# Fitting a minibinder to acyl-CoA hydrolase

A methionine on a strand of acyl-CoA hydrolase sits at the heart of this site, with valines, helices and a positively charged loop nearby. A 68-residue minibinder meets this surface with its second and third helices. Every structure and binding outcome here comes from computation, not experiment.

Target: MNSSEPVIRITLLPRDTNSQGTIFGGVILSYIDIAGAIEAHRRTRMERFVTVAMREVIFHHPVFVGDLVSFYTETVRIGTTSITVRVTVEAERLTKIGERVRVTEAEVVYVAVDEKGRKTPIKLPDEKARVESADHTSAPERNVSEV

Starting binder: MTREEMRKMLEEYIEYFEKNKDKMSEAKRSLLEFFLAQAQWLLDNGAEKDIIDFVLEEILEEIEEFEQ

Structure prediction before any mutation:
């Protein structure tokens, strides 16, 4: 897993747009959430996460119907019960092939839970992966995982 | 805080959002819609209270940021 390959690459449909052909921000946030959860699963092999925060959300540019939209992920931090994922969204414009623009970015915080919805410790399959994630410790200080 | 107090707080946040959403940026509106729905789902499904509390605090922070 690395940030040079997108977790999601998709072309969005007209039904996701307003009358001017701009994709609704809520649709983009939904894909950001999905992309981050995929990263969380890949890093931890755990299947159940609750999204508890999205921080530093920046909508730089609109997304238009026909754009090829790519969602890139990078694990920022893995705490006791939480994982923070940075999601970067790029669009390649339909009308200018090869023109890529950073359209959105966010940091998403997920809490790992069991089948009953209770917080559960994150256990990494490879401690080497934990060391790499620890280098990205800029997540905000509201501590769901550090109780 | 009890679950009933959390539900009442969420109802107040939903009312606030519905009253003010037309004044919000697309980003703020989208983010609040997401977390209001998340908080409601967590309450309806009996999620652990500190998880619900964290999401309610996220909603409050977004509201306070909008008010500044």
């Amino acid at each position: 897993m690395n940030s040079s390959e997108p977790v999601i690459r998709i072309t969005l449909l007209p039904r996701d747009t307003n009358s001017q052909g701009t994709i609704f921000g809520g649709v983009i946030l939904s894909y950001i959430d999905i992309a981050g959860a995929i990263e969380a699963h890949r890093r931890t092999r755990m299947e159940r996460f609750v999204t508890v925060a999205m921080r530093e959300v920046i909508f730089h540019h609109p997304v238009f119907v026909g754009d090829l939209v790519s969602f890139y992920t990078e694990t920022v931090r893995i705490g006791t019960t939480s994982i923070t994922v940075r999601v970067t969204v790029e669009a390649e414009r339909l009308t200018k092939i090869g023109e890529r623009v950073r359209v959105t970015e966010a940091e998403v915080v997920y809490v790992a839970v069991d089948e009953k919805g209770r917080k559960t410790p994150i256990k990494l399959p490879d401690e080497k992966a934990r060391v790499e994630s620890a280098d990205h410790t800029s997540a905000p200080e509201r501590n769901v995982s550090e109780v | 805080m009890t679950r009933e107090e959390m539900r009442k707080m969420l109802e107040e946040y939903i009312e606030y959002f519905e009253k003010n959403k037309d004044k919000m940026s697309e980003a703020k509106r989208s983010l609040l819609e997401f977390f209001l729905a998340q908080a409601q789902w967590l309450l309806d499904n009996g999620a652990e209270k500190d998880i619900i509390d964290f999401v309610l605090e996220e909603i409050l922070e977004e509201i306070e940021e909008f008010e500044q």

Each variant is made from, and compared with, the current lead, meaning the best design so far. Residues belong to the binder unless marked as the target's.

## The strand and its flanks

Q: Phe54, on helix 3, rests against target Val52, Arg142 and Val144. Could Phe54Leu cost the binder some of its grip?

A: No, the predicted grip tightens greatly, and this variant becomes the current lead. Leu54 touches target Val52 and Val147, while Glu61 gains a salt bridge to target Arg55. A smaller hydrophobic side chain may fit better between these valines.

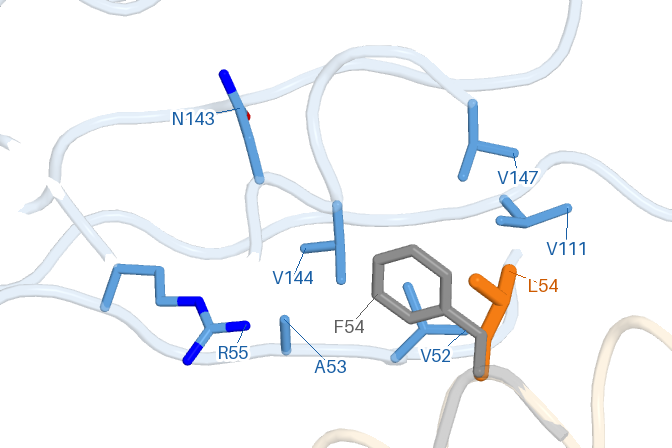
Phe54Leu, with the old side chain gray, the new one orange, and target residues including Val52 and Val147 blue. Here and below, any dashes link polar atoms that lie close in one sampled model; some don't hold up in repeat predictions, and the text doesn't count them.

Q: Phe35 on helix 2 covers target Thr51 through Met54, loop residue Glu48 meets target Arg118 and Lys119, and Leu54 touches target Val52 and Val147. Will the target be bound less tightly after Phe35Tyr, Glu48Asp and Leu54Asn?

A: Yes, far less tightly in the model. The binder shifts: Tyr35 hydrogen-bonds to target Met54's backbone, Asp48 loses target Lys119, and Asn54 touches only target Val144. Polar asparagine may suit the valines poorly, though its effect is not isolated.

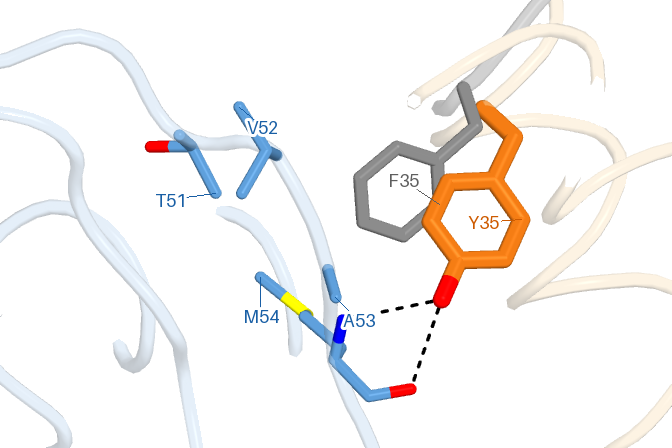
Phe35Tyr beside target Thr51 through Met54.

Q: On helix 2, Ala27 touches target Phe59 and Leu42 touches target Val50. In which direction does binding move with Ala27Ser and Leu42His?

A: Sharply downward, by prediction. Ser27 only grazes target Val57 and Phe59, His42 stays on target Val50, and Gln38 loses its hydrogen bond to target Thr51's backbone. Both changes put polar groups against hydrophobic surface, a plausible cost.

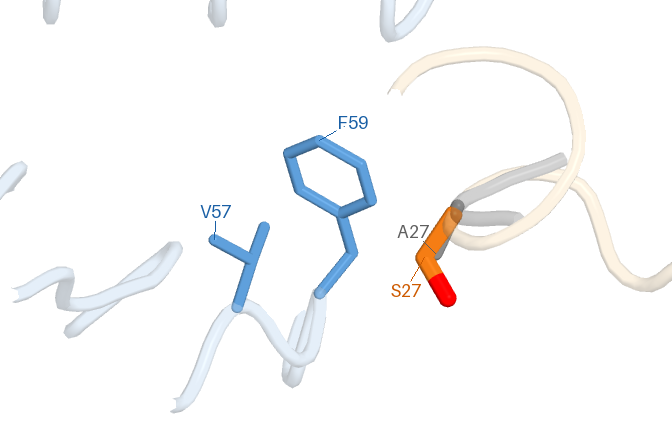
Ala27Ser near target Val57 and Phe59.

Q: Val55, on helix 3, leans on target Val52. Does Val55Ala gain or lose affinity?

A: It loses much predicted affinity. Ala55 makes no lasting contact, and Ile51 leaves target Val111. In this setting, the shorter side chain probably leaves a gap.

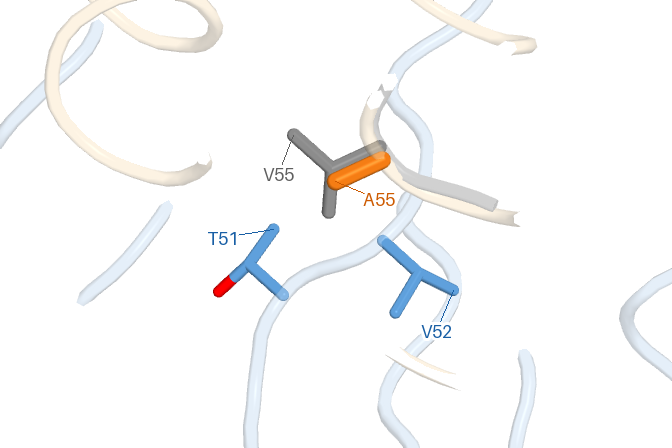
Val55Ala near target Thr51 and Val52.

Q: Phe35 spans target Thr51 through Met54, while Glu64 on helix 3 has no stable partner. Is the version with Phe35His and Glu64Thr a better binder?

A: No, they are predicted to be on par, and the current lead stays. His35 touches target Met54 and hydrogen-bonds to its backbone, perhaps offsetting the lost hydrophobic coverage. Thr64 remains unengaged.

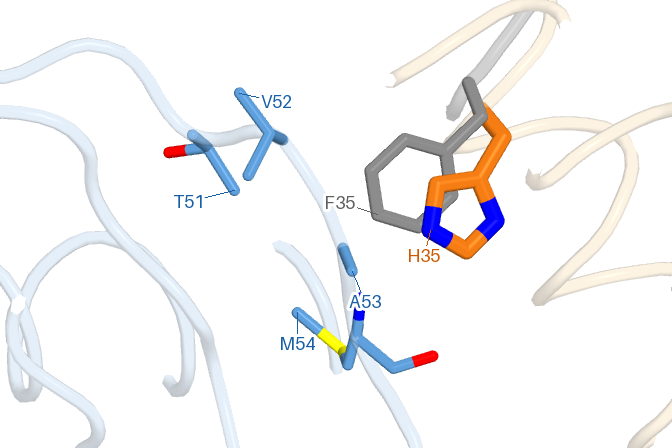
Phe35His beside target Thr51 through Met54.

## The charged rim

Q: Glu48 touches target Arg118 and hydrogen-bonds to target Lys119's backbone, while Glu62 on helix 3 brushes target Met54. What is the verdict on Glu48Trp with Glu62Arg?

A: Detrimental to predicted binding. Trp48 bonds instead to target Lys116's backbone and lies against target Gly117 and Arg118. Arg62 comes close to target Arg55, so repulsion may contribute.

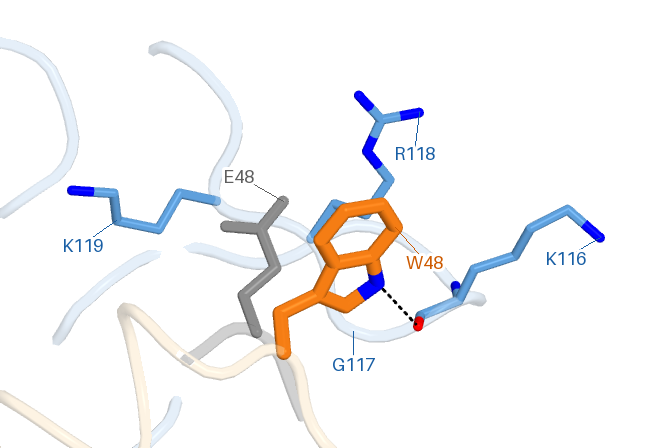
Glu48Trp at target Lys116 through Lys119.

## Helix 2 across the strand

Q: Phe35 covers target Thr51 through Met54, Leu42 meets target Val50, and Val55 meets target Val52. Could Phe35Ala, Leu42Met and Val55Leu loosen the grip?

A: Yes, the modelled grip loosens greatly. Ala35 loses steady contact and Met42 only skims the strand, although Leu55 keeps target Val52. Reduced hydrophobic packing is the likely cause.

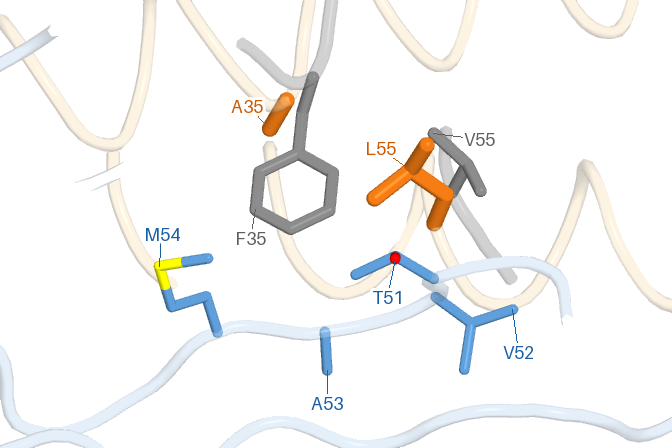
Phe35Ala and Val55Leu around target Thr51 through Met54.

Q: Leu42 sits on target Val50. Will the target be held less tightly after Leu42His alone?

A: Yes, much less tightly, as computed. His42 still reaches target Val50, but Gln38 again loses its bond to target Thr51. This change is harmful even without Ala27Ser, suggesting that the valine prefers an aliphatic neighbor to a polar ring.

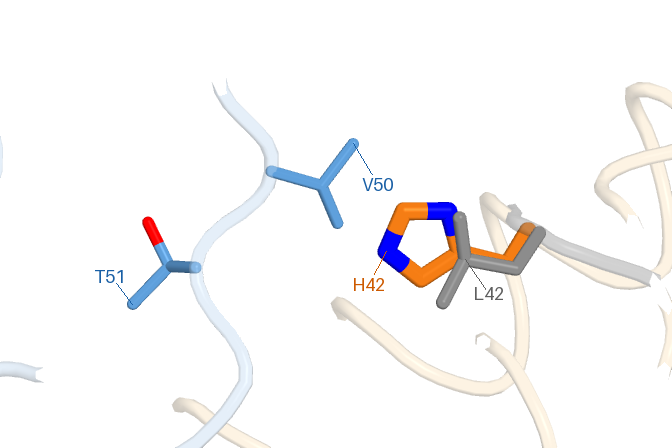
Leu42His near target Val50 and Thr51.

Q: Phe35 covers the strand, Gln38 on helix 2 bonds to target Thr51's backbone, and Val55 touches target Val52. Which way does binding go with Phe35Leu, Gln38Lys and Val55Ala?

A: Steeply downward in the prediction. Lys38 forms a salt bridge with target Asp33, but Leu35 and Ala55 hardly reach the strand, and Leu54 leaves target Val52. The charge pair apparently cannot repay the lost packing.

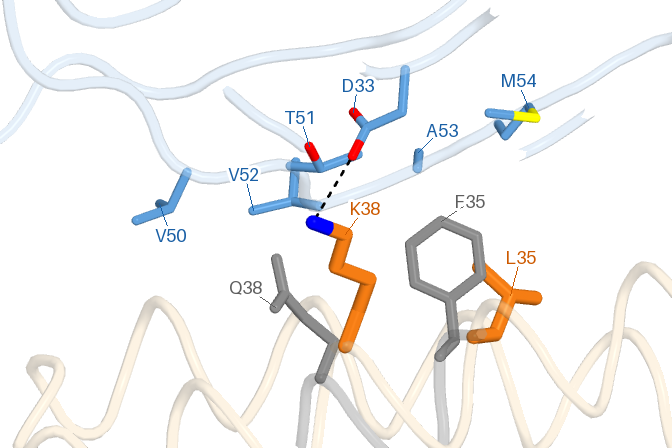
Phe35Leu and Gln38Lys with target Asp33, Thr51 and Met54.

Q: On helix 2, Glu26 hydrogen-bonds to target Gly25's backbone, and Phe34 lies against target Asp33, Thr51 and Met54. Do Glu26Asp and Phe34Asn gain or lose affinity?

A: Expected affinity falls a long way. No reliable bound arrangement emerges, so new contacts are unknown. Losing a ring that bridges the target's helix and strand is one plausible cause.

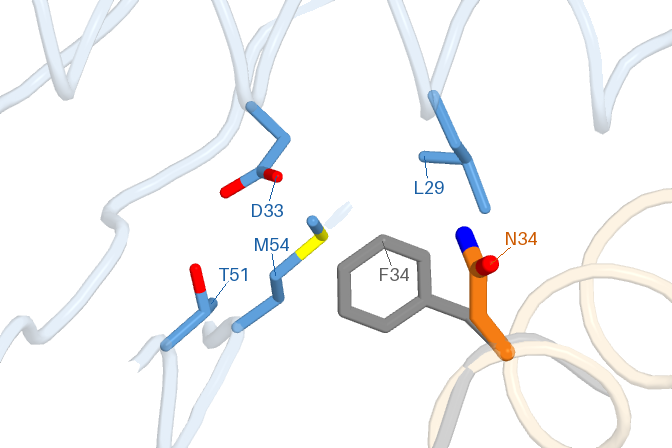
Phe34Asn, laid onto the earlier design's pose, with target Leu29, Asp33, Thr51 and Met54.

Q: Glu26 contacts target Gly25, and Phe35 covers the strand. Do Glu26Asp and Phe35Lys make a better binder?

A: No, a far poorer one by prediction, and its placement is uncertain. Burying lysine's charge could be costly, but Glu26Asp, shared with the previous variant, may also matter.

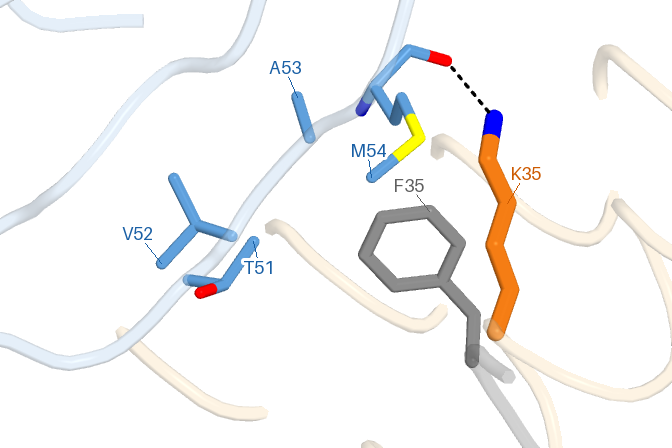
Phe35Lys beside target Thr51 through Met54.

Q: Phe35 lies on the strand, Glu48 meets target Arg118 and Lys119, and Glu64 has no regular partner. What is the verdict on Phe35Pro, Glu48Asp and Glu64Phe?

A: Strongly detrimental in the model, which yields no trustworthy complex. Proline lacks the backbone hydrogen a helix needs and may distort helix 2.

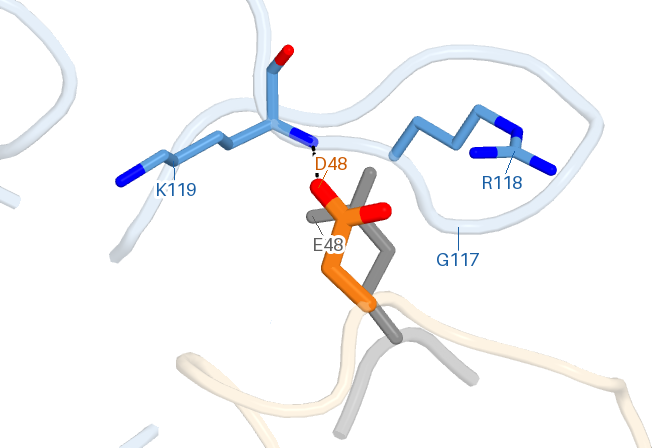
Glu48Asp near target Gly117, Arg118 and Lys119.

Q: On helix 2, Ser30 bonds to target Gly26's backbone, Leu31 nestles among target Leu29, Met54 and Val57, and Phe35 covers the strand. Could Ser30Arg, Leu31Phe and Phe35Leu cost some grip?

A: Yes, the predicted grip is far looser. The binder cannot be placed with confidence, so crowding by the larger residues at 30 and 31 is only a guess.

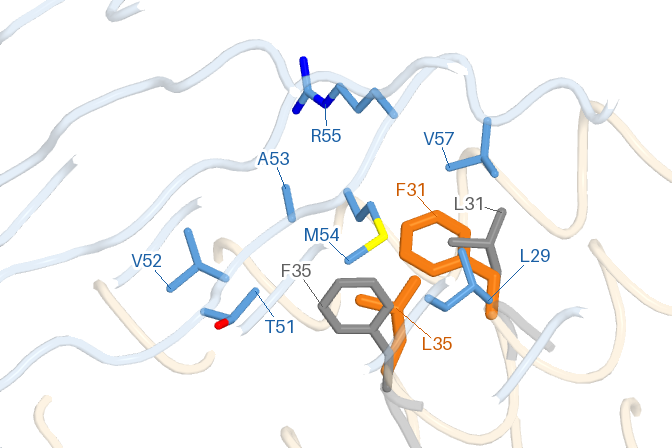
Leu31Phe and Phe35Leu with target Leu29, Met54 and Val57.

Q: Ser30 meets target Gly26 and Leu29, Leu42 meets target Val50, and Leu54 meets target Val52 and Val147. Will binding be less tight after Ser30Glu, Leu42Phe and Leu54Phe?

A: Yes, computed binding is much weaker, with no dependable contacts to inspect. All three changes add bulk, and one reverses the beneficial Phe54Leu, which probably contributes.

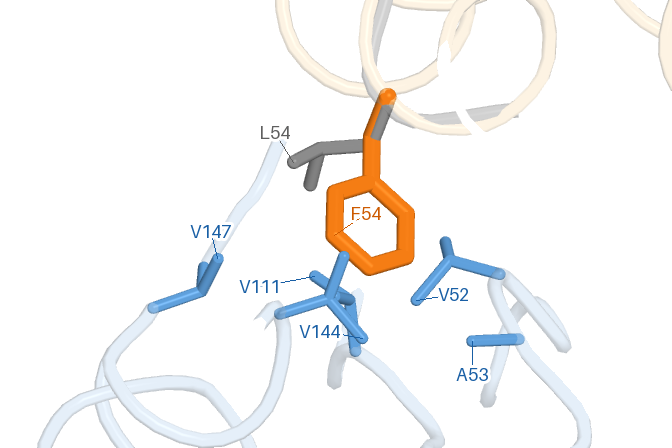
Leu54Phe, laid onto the earlier design's pose, with target Val52, Val144 and Val147.

## Where the loops meet

Q: Phe35 covers the strand, loop residue Ala47 has no steady contact, and Val55 touches target Val52. In which direction do Phe35Leu, Ala47Ile and Val55Ala move binding?

A: Upward: predicted binding improves, and all three changes enter the current lead. Leu35 and Ala55 only brush the strand, and Ile47 grazes target Val50 and Gly117. Trp41 now rests on target Val50 and Gln38 on target Thr51, although the hydrogen bonds to target Gly25 and Gly26 disappear. Phe35Leu and Val55Ala fare badly alongside Gln38Lys, so Ile47 may help the binder settle differently, but no variant tests it alone.

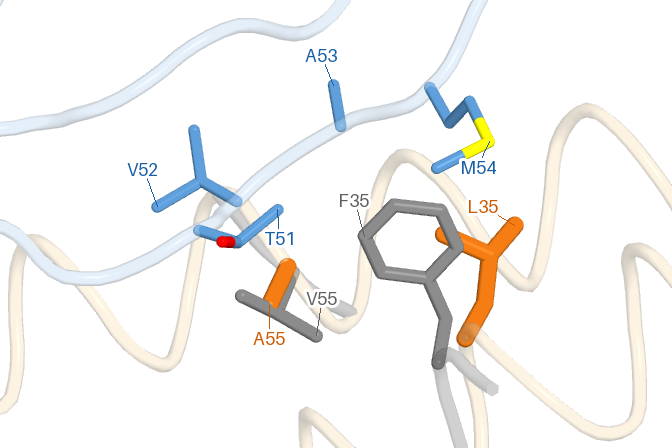
Phe35Leu and Val55Ala around target Thr51 through Met54.

Q: Glu48 now holds target Gly117 through Lys119, and Glu62 forms a salt bridge with target Arg142. Do Glu48Asp and Glu62Leu gain or lose affinity?

A: Neither: modelled affinity is about the same, and the current lead stays. Asp48 keeps the backbone-to-backbone bond with target Gly117 but loses target Lys119, and Leu62 has no partner. The lost contacts may be worth little, or be offset by Leu31 regaining target Leu29.

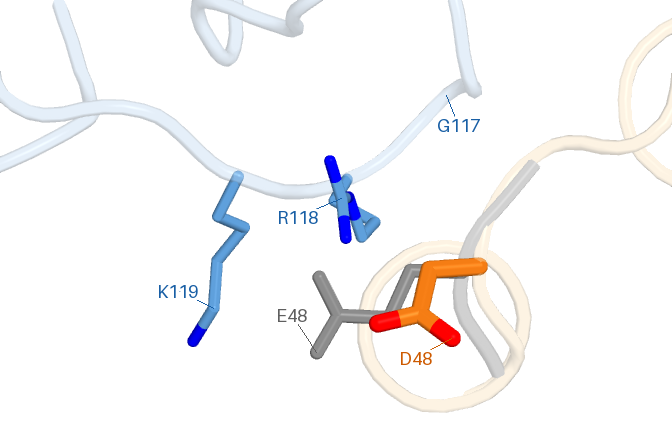
Glu48Asp beside target Gly117 through Lys119.

## Around the target's aspartate and methionine

Q: On helix 2, Ala37 has no stable contact, while Gln38 touches target Thr51 and bonds to its backbone. Do Ala37Gly and Gln38Lys make a better binder?

A: Yes, it is predicted to be better and becomes the current lead. Lys38 stays against target Thr51 and adds a salt bridge to target Asp33, while Gly37 remains unengaged. The charge pair is the likelier contributor, though the changes are not separated and the same bridge appears in an earlier, much poorer variant.

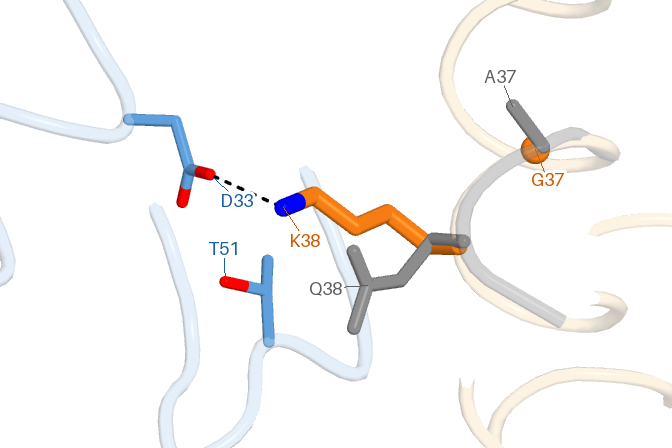
Gln38Lys and Ala37Gly near target Asp33 and Thr51.

Q: Phe34 touches target Leu29, Asp33, Thr51 and Met54, Leu35 touches target Ala53, and Glu62 now lacks a partner. What is the verdict on Phe34Leu, Leu35Lys and Glu62Lys?

A: Highly detrimental to predicted binding, with no convincing bound position. Removing the ring and placing a charge on the hydrophobic strand may both hurt.

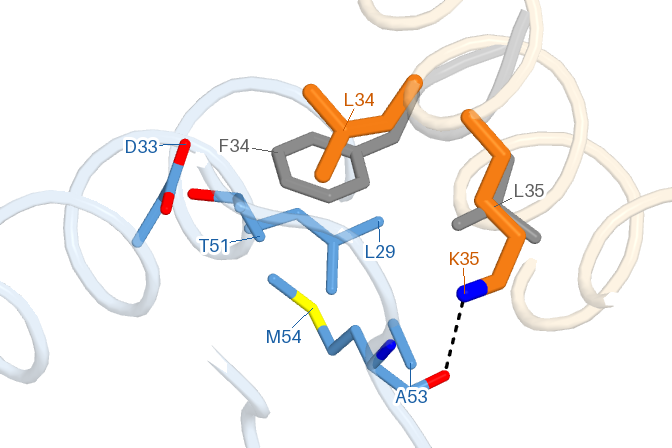
Phe34Leu and Leu35Lys with target Leu29, Asp33, Ala53 and Met54.

## The whole interface

The best design carries Phe35Leu, Ala37Gly, Gln38Lys, Ala47Ile, Phe54Leu and Val55Ala. Its interface is confidently modelled, and it is predicted to bind far better than the start.

Final binder: MTREEMRKMLEEYIEYFEKNKDKMSEAKRSLLEFLLGKAQWLLDNGIEKDIIDLALEEILEEIEEFEQ

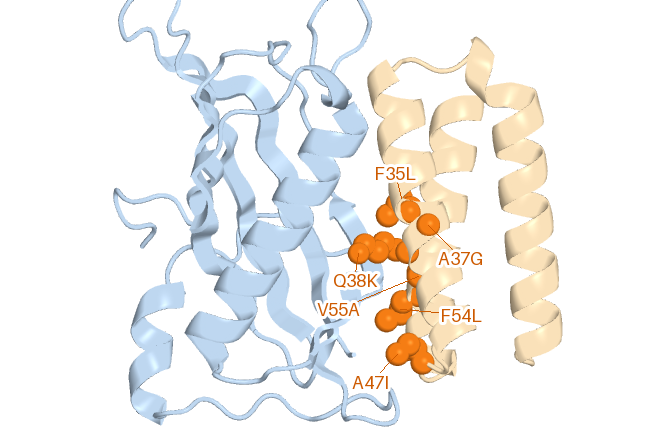
The final complex, with the target pale blue, the binder pale orange, and side chains that differ from the start as orange spheres.

The predictions favor a hydrophobic center: Leu31 and aromatic Phe34 around target Met54, Trp41 and Leu42 on target Val50, and leucine rather than phenylalanine at 54. Around it, they favor Lys38 opposite target Asp33 and retain Glu48 along the target's loop, Asp50 by target Lys119, and Glu58 by target Arg55.

They disfavor histidine at 42 and, judging only from combined changes, replacing Phe34, lysine or proline at 35, large charged residues at 30, and positive charge at 62. Smaller side chains at 35 and 55 are favored only in designs that also carry Ile47, so these positions are best judged together.